# Reshaping a nanobody interface, step by step

The target is the MJ1316 RNA cyclic group end recognition domain-containing protein from unclassified Candidatus Bathyarchaeota.

Target sequence: MQTIDEYFKKIQEIIANSRIVASTKIEYTKVLEHEGYMQGTLTLIDGSELRILEYTSISRGKPTVLRYRFQWQTAEELIARWNNAPHHPEVESFPHHKHVKGEDKPKPSRVTSLISVLKEIEAEILSKG

Starting nanobody, numbered sequentially along the chain: QVQLVESGGGLVQAGGSLRLSCTASGYTFGFLLMAWYRQAPGKERELVAAISWFNYAYYADSVKGRFTISRDNTKNTVSLQMDSLKPEDTAVYYCNAISLSESSWDATPFWGQGTQVTVSS

Modelled complex:
């Protein structure tokens, strides 16, 4: 993988093949040949929404997600939010952390990218269906 | 509030050199990208050079081999060494930085006020 456009194309393919994404409204912005960000929303098959922001750099053929925010919600309430802003050094997965509805403290998270958050949400949605 | 402050502009003879510096003040978690843009009278603002958080540098074709961008992440400073200056390099040079705050859903650009570079023939 050499460019941010190649990364965005991979993301678009993953979204198009996702079992849980019903529709999208995503803007992709190339800042430089190897660096850019995407922002927008995905509507999921259960009627919930995932709001996304991800800033990624391609270095030595590998994508590195430098900053992200993902928020999963219904019309009525927040389900979860994932972020890697370095505000919570007490969390084992620092800087990666998760906020869950009804809980005051951030939790550890394995989510590092849109790809990984979609896998986590897919597991949750399909386990309930 | 984040503020970017440029320095190092001025008047120089063709073939001369200048070093621009830009330092961020205020609270920030560091910048993902820092860059220099320029705007000559009657022209659109154009990218001159950019440097990623990992120190990967990007240059406009018109300045490759003459200009060198560098950054110091501990001081939130970006610098532009400009050598072999030409009259065509005359412009206002702007510092730019991109950040993502914890509460933002957009990449937030910050811009300096600009510093004049004038290259006389």
């Amino acid at each position: 993988m050499q460019t941010i456009d190649e990364y965005f194309k991979k993301i678009q393919e993953i979204i198009a093949n996702s079992r849980i994404v019903a529709s999208t409204k995503i803007e992709y912005t190339k800042v430089l040949e190897h660096e850019g960000y995407m922002q927008g929303t995905l509507t999921l098959i259960d009627g919930s929404e995932l709001r996304i922001l991800e800033y990624t750099s391609i270095s030595r053929g590998k994508p590195t997600v430098l900053r992200y925010r993902f928020q999963w919600q219904t019309a009525e309430e927040l389900i979860a939010r994932w972020n890697n802003a370095p505000h919570h050094p007490e969390v084992e997965s620092f800087p990666h952390h998760k906020h869950v509805k009804g809980e005051d403290k951030p939790k550890p998270s394995r989510v590092t990218s849109l790809i990984s958050v979609l896998k986590e949400i897919e597991a949750e949605i399909l386990s309930k269906g | 509030q984040v503020q970017l402050v440029e320095s190092g502009g001025g008047l120089v003879q063709a073939g001369g050199s200048l070093r621009l510096s830009c330092t961020a003040s205020g609270y920030t978690f560091g910048f993902l990208l820092m860059a220099w843009y320029r705007q000559a009278p009657g022209k659109e603002r154009e990218l001159v050079a950019a440097i990623s958080w990992f120190n990967y540098a990007y240059y406009a074709d018109s300045v490759k081999g003459r200009f060198t961008i560098s950054r110091d992440n501990t001081k939130n400073t970006v610098s532009l060494q400009m050598d072999s200056l030409k009259p065509e390099d005359t412009a206002v040079y702007y510092c730019n930085a991109i950040s993502l705050s914890e509460s933002s859903w957009d990449a937030t650009p910050f811009w300096g006020q600009g510093t004049q570079v004038t290259v006389s023939s």

All structures and binding changes here are computed predictions, with no measurement to confirm them.

## CDR3 and the neighbouring loops

The first step combines Gly30Ser, Glu102Asp and Trp105Phe in the binder. Gly30 has no steady contact, Glu102 meets target Arg69, Ala85 and His87, and Trp105 lies across target Arg51, Ile52, Leu53, Arg69 and Gln71. Predicted binding is weaker, so the starting sequence remains the working design. Ser30 and Asp102 gain polar bonds to target Arg67, but Asp102 loses Ala85, Phe105 trades Leu53 for Phe70, and binder Leu100 loses its backbone hydrogen bond to Arg67. These losses may outweigh the gains.

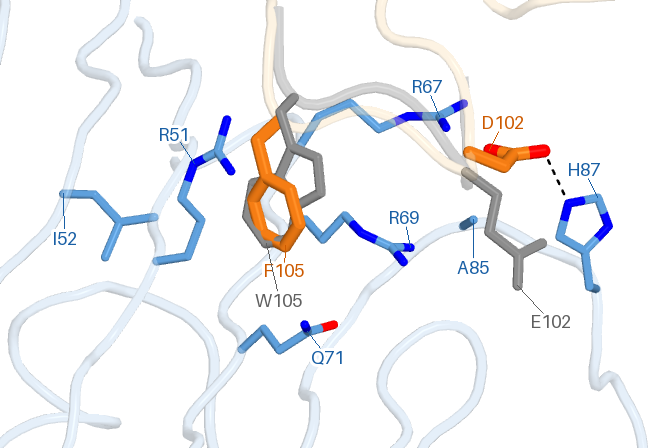
Trp105Phe and Glu102Asp near target Arg51, Arg67, Arg69 and His87, with old side chains gray, new ones orange and target residues blue. Each close-up shows one of several predicted models, with close polar atoms joined by dashes; a bond that most other predictions lack is treated as absent in the text.

Next come Leu32Val and Phe54Asn. Binder Leu32 rests against target Tyr55, Leu66 and Arg67, and Phe54 also touches Leu66. Predicted binding is much stronger, and both substitutions enter the working design. Val32 keeps Tyr55 and Arg67, while Asn54 stays on Leu66. Smaller side chains may relieve crowding around that leucine, though neither substitution can be credited alone.

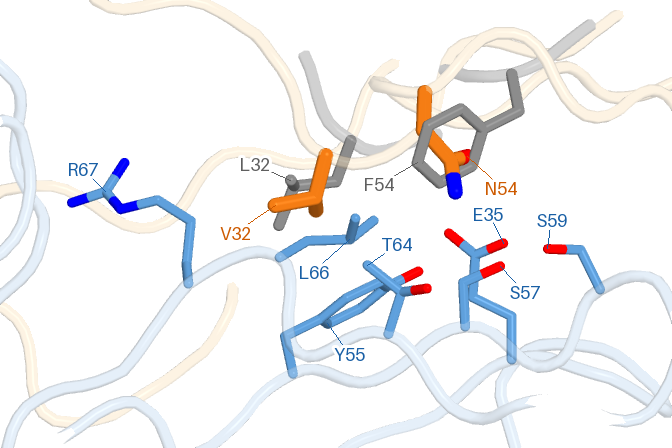
Leu32Val and Phe54Asn beside target Tyr55, Leu66 and Arg67.

Tyr58Leu and Trp105Ala replace two aromatic residues. Tyr58 touches target Leu32 and His34 and hydrogen-bonds to Glu35 and Ser57, while Trp105 covers the patch around target Ile52. The pair makes predicted binding much weaker, and no reliable binding arrangement emerges. Removing a broad ring and a bonding hydroxyl together probably leaves too little to anchor the nanobody.

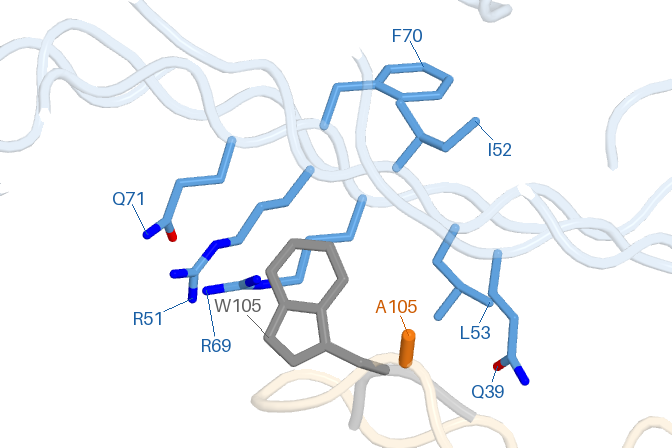
Trp105Ala over target Arg51, Ile52, Leu53, Arg69 and Gln71.

## CDR1 and CDR2 around target Leu32 and Glu35

In the step combining Phe29His, Ser52Arg and Asp106Leu, only Asp106 starts with a firm contact, a hydrogen bond to target Gln39. Phe29 grazes target His87, and Ser52 brushes target Glu35, Ser57 and Leu66. Binding is predicted to be weaker. Arg52 forms a salt bridge with Glu35 and a hydrogen bond to Ser57, but Leu106 cannot replace the Gln39 bond, and binder Val32, Leu33 and Asn54 each lose a contact. The long arginine may displace its neighbours.

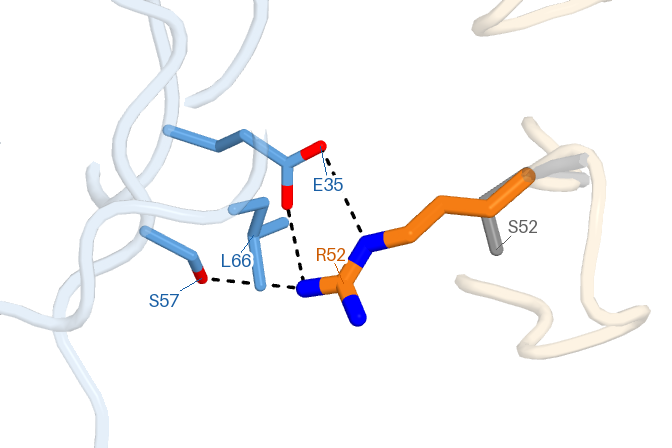
Ser52Arg near target Glu35, Ser57 and Leu66, with the old binder laid onto the new pose.

Tyr27Asn, Asn54Gln and Tyr58Glu follow. Tyr27 has no steady partner, Asn54 touches target Leu66, and Tyr58 bonds to target Glu35 and Ser57. The result is much weaker predicted binding. Gln54 keeps Leu66, but Glu58 bonds to target Glu33 and His34 in place of the tyrosine's partners. A negative charge close to two target glutamates is plausibly unfavourable.

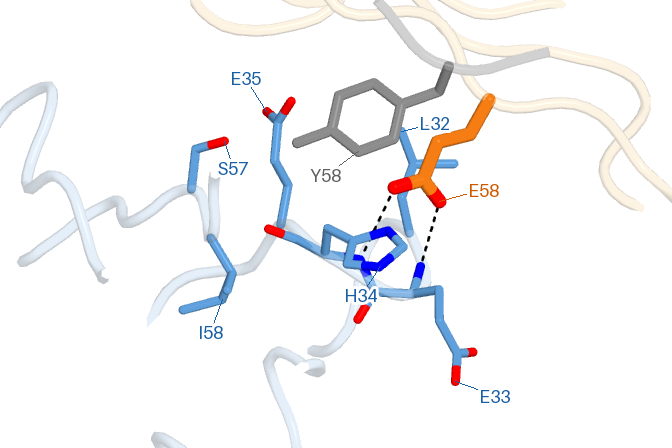
Tyr58Glu among target Leu32, Glu33, His34, Glu35 and Ser57.

Leu33Tyr, Tyr58Ile and Leu100Tyr redistribute the binder's aromatic rings. Leu33 and Tyr58 share target Leu32, while Leu100 sits against target Leu53, Tyr55 and Arg67. Predicted binding becomes much weaker, and the nanobody cannot be placed with confidence. Crowding by the new rings and loss of the Tyr58 hydrogen bonds are both possible causes.

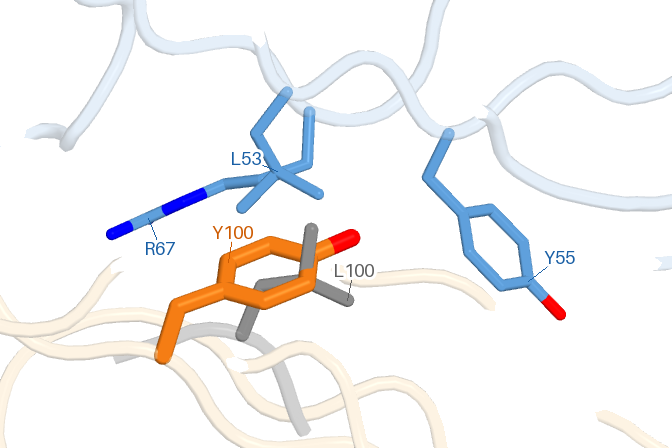
Leu100Tyr beside target Leu53, Tyr55 and Arg67.

Tyr27Trp changes a residue without steady contact, and Asp106Ile changes one that hydrogen-bonds to target Gln39. Together they give weaker predicted binding. Trp27 finds no partner, and Ile106 only skims target Gln39 and Leu53. Giving up a polar contact without gaining real packing is a likely cost, although an effect of Trp27 on loop shape cannot be excluded.

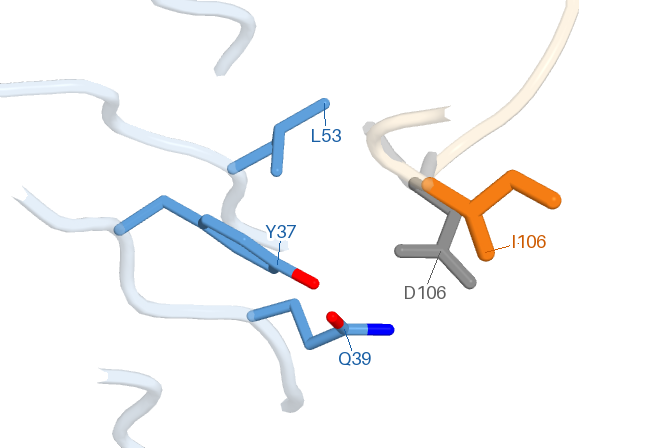
Asp106Ile near target Tyr37, Gln39 and Leu53.

Leu33Val is paired with Tyr58Glu, altering two residues that lean on target Leu32. The prediction is much weaker binding. Val33 makes only glancing contacts, and Glu58 bonds to target His34 but not to Glu35 or Ser57. Valine seems too short to pack as leucine does, and glutamate again appears a poor substitute for the ring and its hydroxyl.

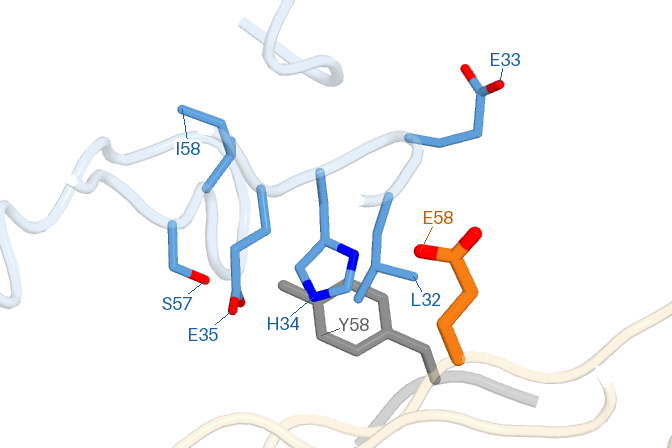
Tyr58Glu beside target Leu32, His34, Glu35 and Ser57.

The next step brings Tyr27Trp, Leu33Arg and Asn54Thr. Beforehand, Tyr27 has no steady contact, Leu33 touches target Leu32, and Asn54 touches target Leu66. Predicted binding is much weaker. Thr54 keeps Leu66, but Arg33 moves to target Val31, and binder Leu47 also loses target Leu32. Placing a charge against this hydrophobic patch is probably costly.

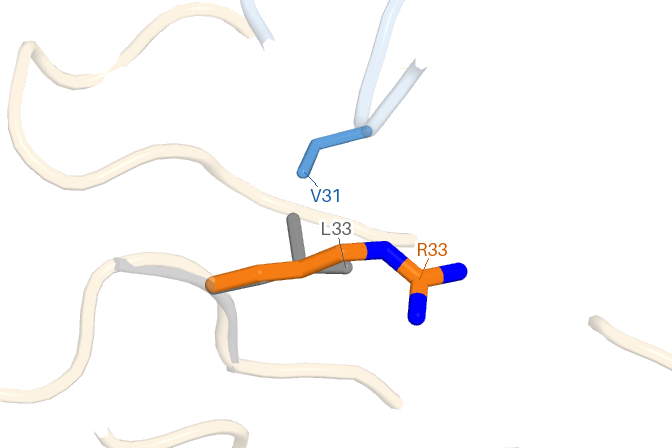
Leu33Arg near target Val31, with the old binder laid onto the new pose.

Val32Tyr and Ser52Lys enlarge two side chains. Val32 contacts target Tyr55 and Arg67, while Ser52 only just reaches target Glu35, Ser57 and Leu66. Modelled binding comes out weaker. Tyr32 hydrogen-bonds to Glu35 and Lys52 forms a salt bridge with it, but the nanobody shifts, and binder Leu33 and Leu47 leave target Leu32. The added bulk may buy new bonds at the expense of the existing fit.

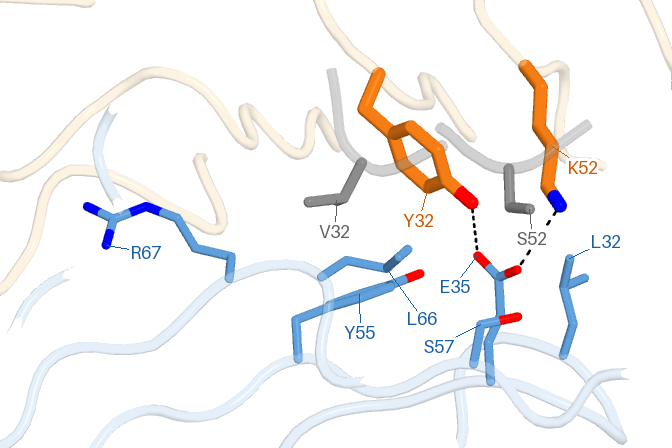
Val32Tyr and Ser52Lys near target Glu35, Tyr55, Leu66 and Arg67.

Val32Pro and Ser52Leu revisit those positions by target Tyr55 and Glu35, joined by Ser103Gln at a residue that grazes target Arg69. Much weaker binding is predicted, with no dependable pose from which to read contacts. Proline restricts the backbone and might distort CDR1, but its effect cannot be separated from the others.

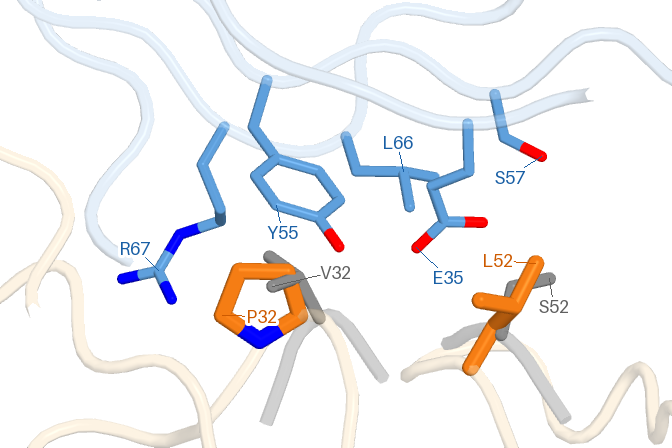
Val32Pro and Ser52Leu near target Glu35, Tyr55, Ser57 and Leu66.

Ser52Asn, Tyr56Val and Trp105Phe come next. Ser52 lightly touches target Glu35, Ser57 and Leu66, Tyr56 rests on target Ser59, and Trp105 covers the patch around target Ile52. Predicted binding is much stronger, and the working design takes all three. Asn52 hydrogen-bonds to Glu35 and Ser57 and packs against Leu66, while binder Leu33 and Tyr58 gain packing on Glu35. Phe105 retains the tryptophan's contacts, Val56 hardly reaches Ser59, and binder Asp106 loses its bond to target Gln39. Asparagine plausibly reaches its partners without displacing neighbours, though this step does not isolate it.

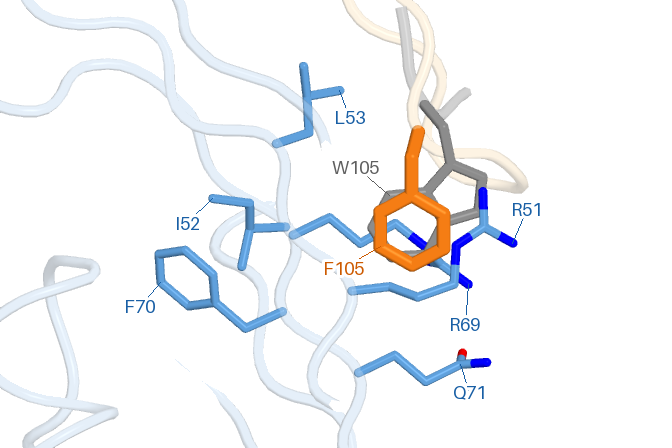
Trp105Phe over target Arg51, Ile52, Leu53, Arg69 and Gln71.

## CDR3 and binder Leu33 along the target's strands

Leu100Ile and Ala107Pro alter CDR3, where Leu100 touches target Leu53, Tyr55 and Arg67, and Ala107 touches target Tyr37. Predicted binding is essentially unchanged, and the working design stays as it is. Ile100 keeps the same partners and adds a backbone hydrogen bond to Arg67, while Pro107 also reaches Leu53. These compact hydrophobic residues seem tolerated, but their extra contacts bring no evident benefit.

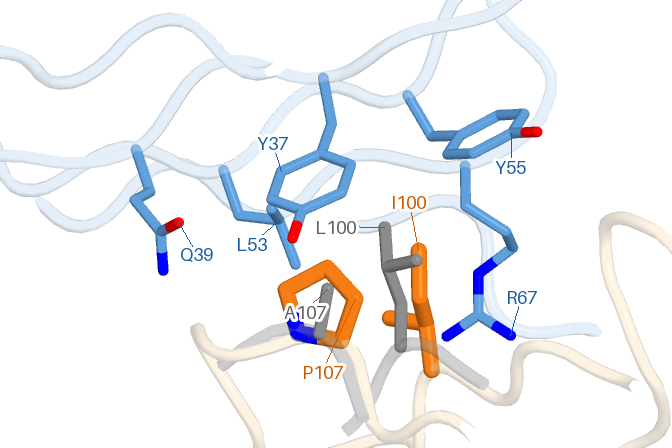
Leu100Ile and Ala107Pro beside target Tyr37, Leu53, Tyr55 and Arg67.

Leu33Tyr and Ala107Met add size where Leu33 meets target Leu32 and Glu35 and Ala107 meets target Tyr37. This step yields weaker predicted binding. Met107 extends to target Leu53 and Tyr55, but binder Leu100 loses Tyr55. Tyr33 lies on target Val31 and Leu32, and binder Tyr58 loses its hold on Glu35. Each larger residue may disturb a neighbour's packing.

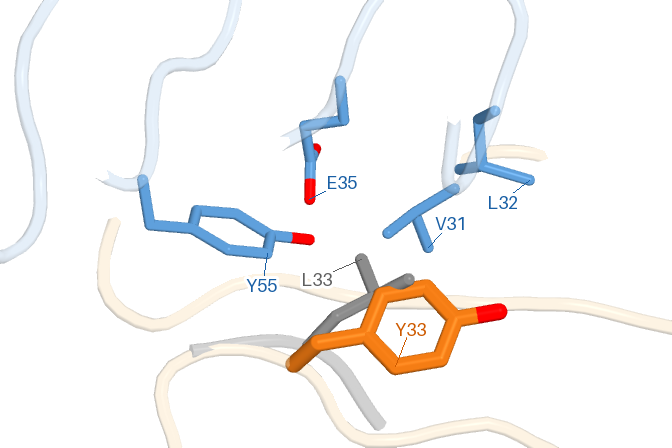
Leu33Tyr among target Val31, Leu32, Glu35 and Tyr55.

Leu100Ile and Ala107Pro return at the contacts with target Tyr55 and Tyr37, now with Ser101Ala at a serine that brushes target Leu53. Predicted binding stays about level, and none is carried forward. Ile100 and Pro107 repeat their earlier contacts, and Ala101 has no steady partner, which suggests that the serine hydroxyl contributes little.

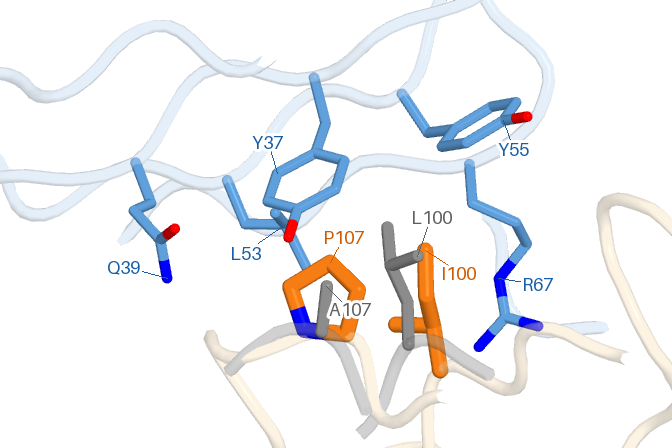
Leu100Ile and Ala107Pro near target Tyr37, Gln39, Leu53 and Arg67.

Another step joins Leu33His and Glu102Asp to Ala107Pro. Leu33 touches target Leu32 and Glu35, Ala107 touches target Tyr37, and Glu102 has a salt bridge to target Arg67 and a hydrogen bond to His87. Binding is predicted to be weaker. Asp102 loses both bonds while gaining one to target Asn83, and His33 bonds to Glu35 as binder Tyr58 lets go of it. Since Pro107 appears tolerated, the shorter acid or the histidine is the likelier cause.

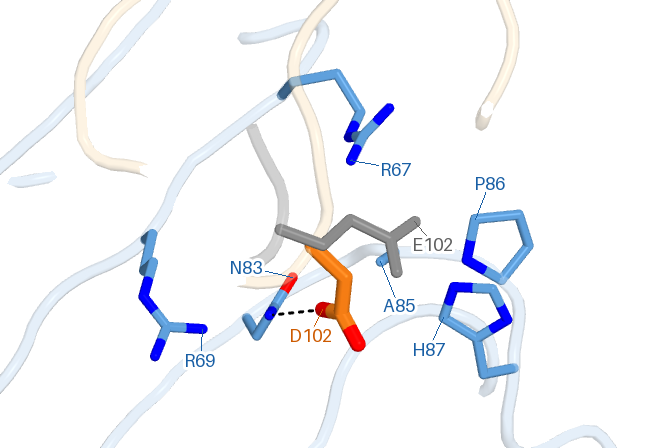
Glu102Asp near target Arg67, Arg69, Asn83 and His87.

Leu33His and Ala107Pro, at the same contacts with target Leu32, Glu35 and Tyr37, are then combined with Asp106Glu, whose aspartate now only skims target Gln39 and Leu53. Weaker predicted binding follows. Glu106 gains nothing, His33 lies on target Val31 and Leu32, binder Tyr58 again loses Glu35, and binder Phe105 loses its backbone bond to Gln39. A ring at binder position 33 may unsettle the network around Glu35.

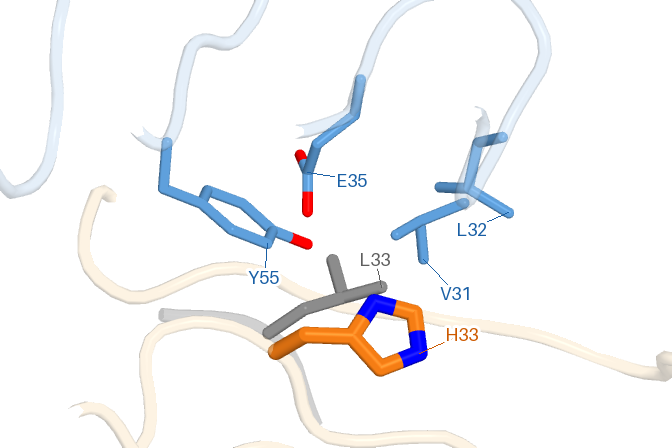
Leu33His among target Val31, Leu32, Glu35 and Tyr55.

Leu33Val and Phe105Gln change the leucine on target Leu32 and Glu35 and the ring on the patch around target Ile52. Predicted binding is much weaker, and no trustworthy placement is found. A flexible polar amide probably cannot replace the ring's flat packing surface, and the shorter valine may add to the loss.

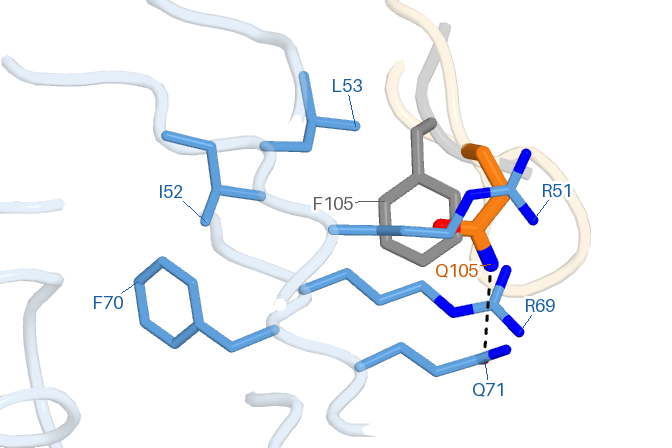
Phe105Gln over target Arg51, Ile52, Leu53, Arg69 and Gln71.

## The whole interface

The best design overall carries Leu32Val, Ser52Asn, Phe54Asn, Tyr56Val and Trp105Phe. Its predicted binding is much stronger than that of the starting nanobody, and its interface is modelled with confidence.

Final sequence: QVQLVESGGGLVQAGGSLRLSCTASGYTFGFVLMAWYRQAPGKERELVAAINWNNVAYYADSVKGRFTISRDNTKNTVSLQMDSLKPEDTAVYYCNAISLSESSFDATPFWGQGTQVTVSS

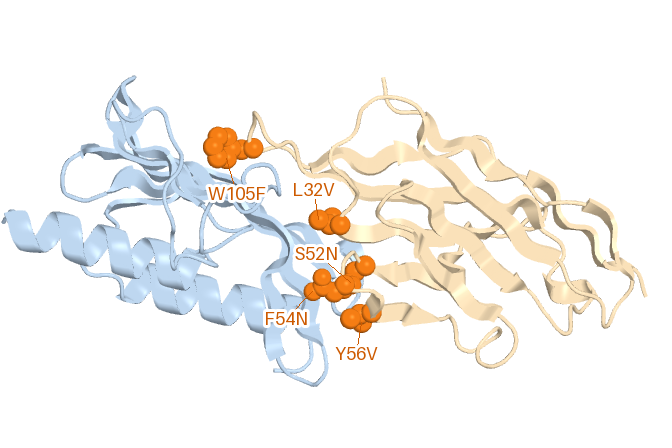
The final complex, with the target pale blue, the binder pale orange and side chains that differ from the start as orange spheres.

In CDR3, the predictions favour an aromatic ring at 105 over target Arg51, Ile52, Leu53, Arg69 and Gln71. They also favour leucine or isoleucine at 100 against target Leu53 and Tyr55, glutamate at 102 spanning target Arg67 and His87, and a compact alanine or proline at 107 on target Tyr37.

In the other loops, they favour Asn52 and Tyr58 hydrogen-bonding to target Glu35 and Ser57, with Leu33 packed against target Leu32. Modestly sized Val32 and Asn54 suit the surface at target Tyr55 and Leu66.

The predictions disfavour designs that replace binder Leu33 or Tyr58, remove the ring at 105, shorten Glu102, put a long cationic residue at 52, place tyrosine or proline at 32, or make 106 hydrophobic. Because the substitutions come in groups, these preferences are inferences. Across the steps, a new salt bridge does not bring stronger predicted binding when neighbouring packing is lost.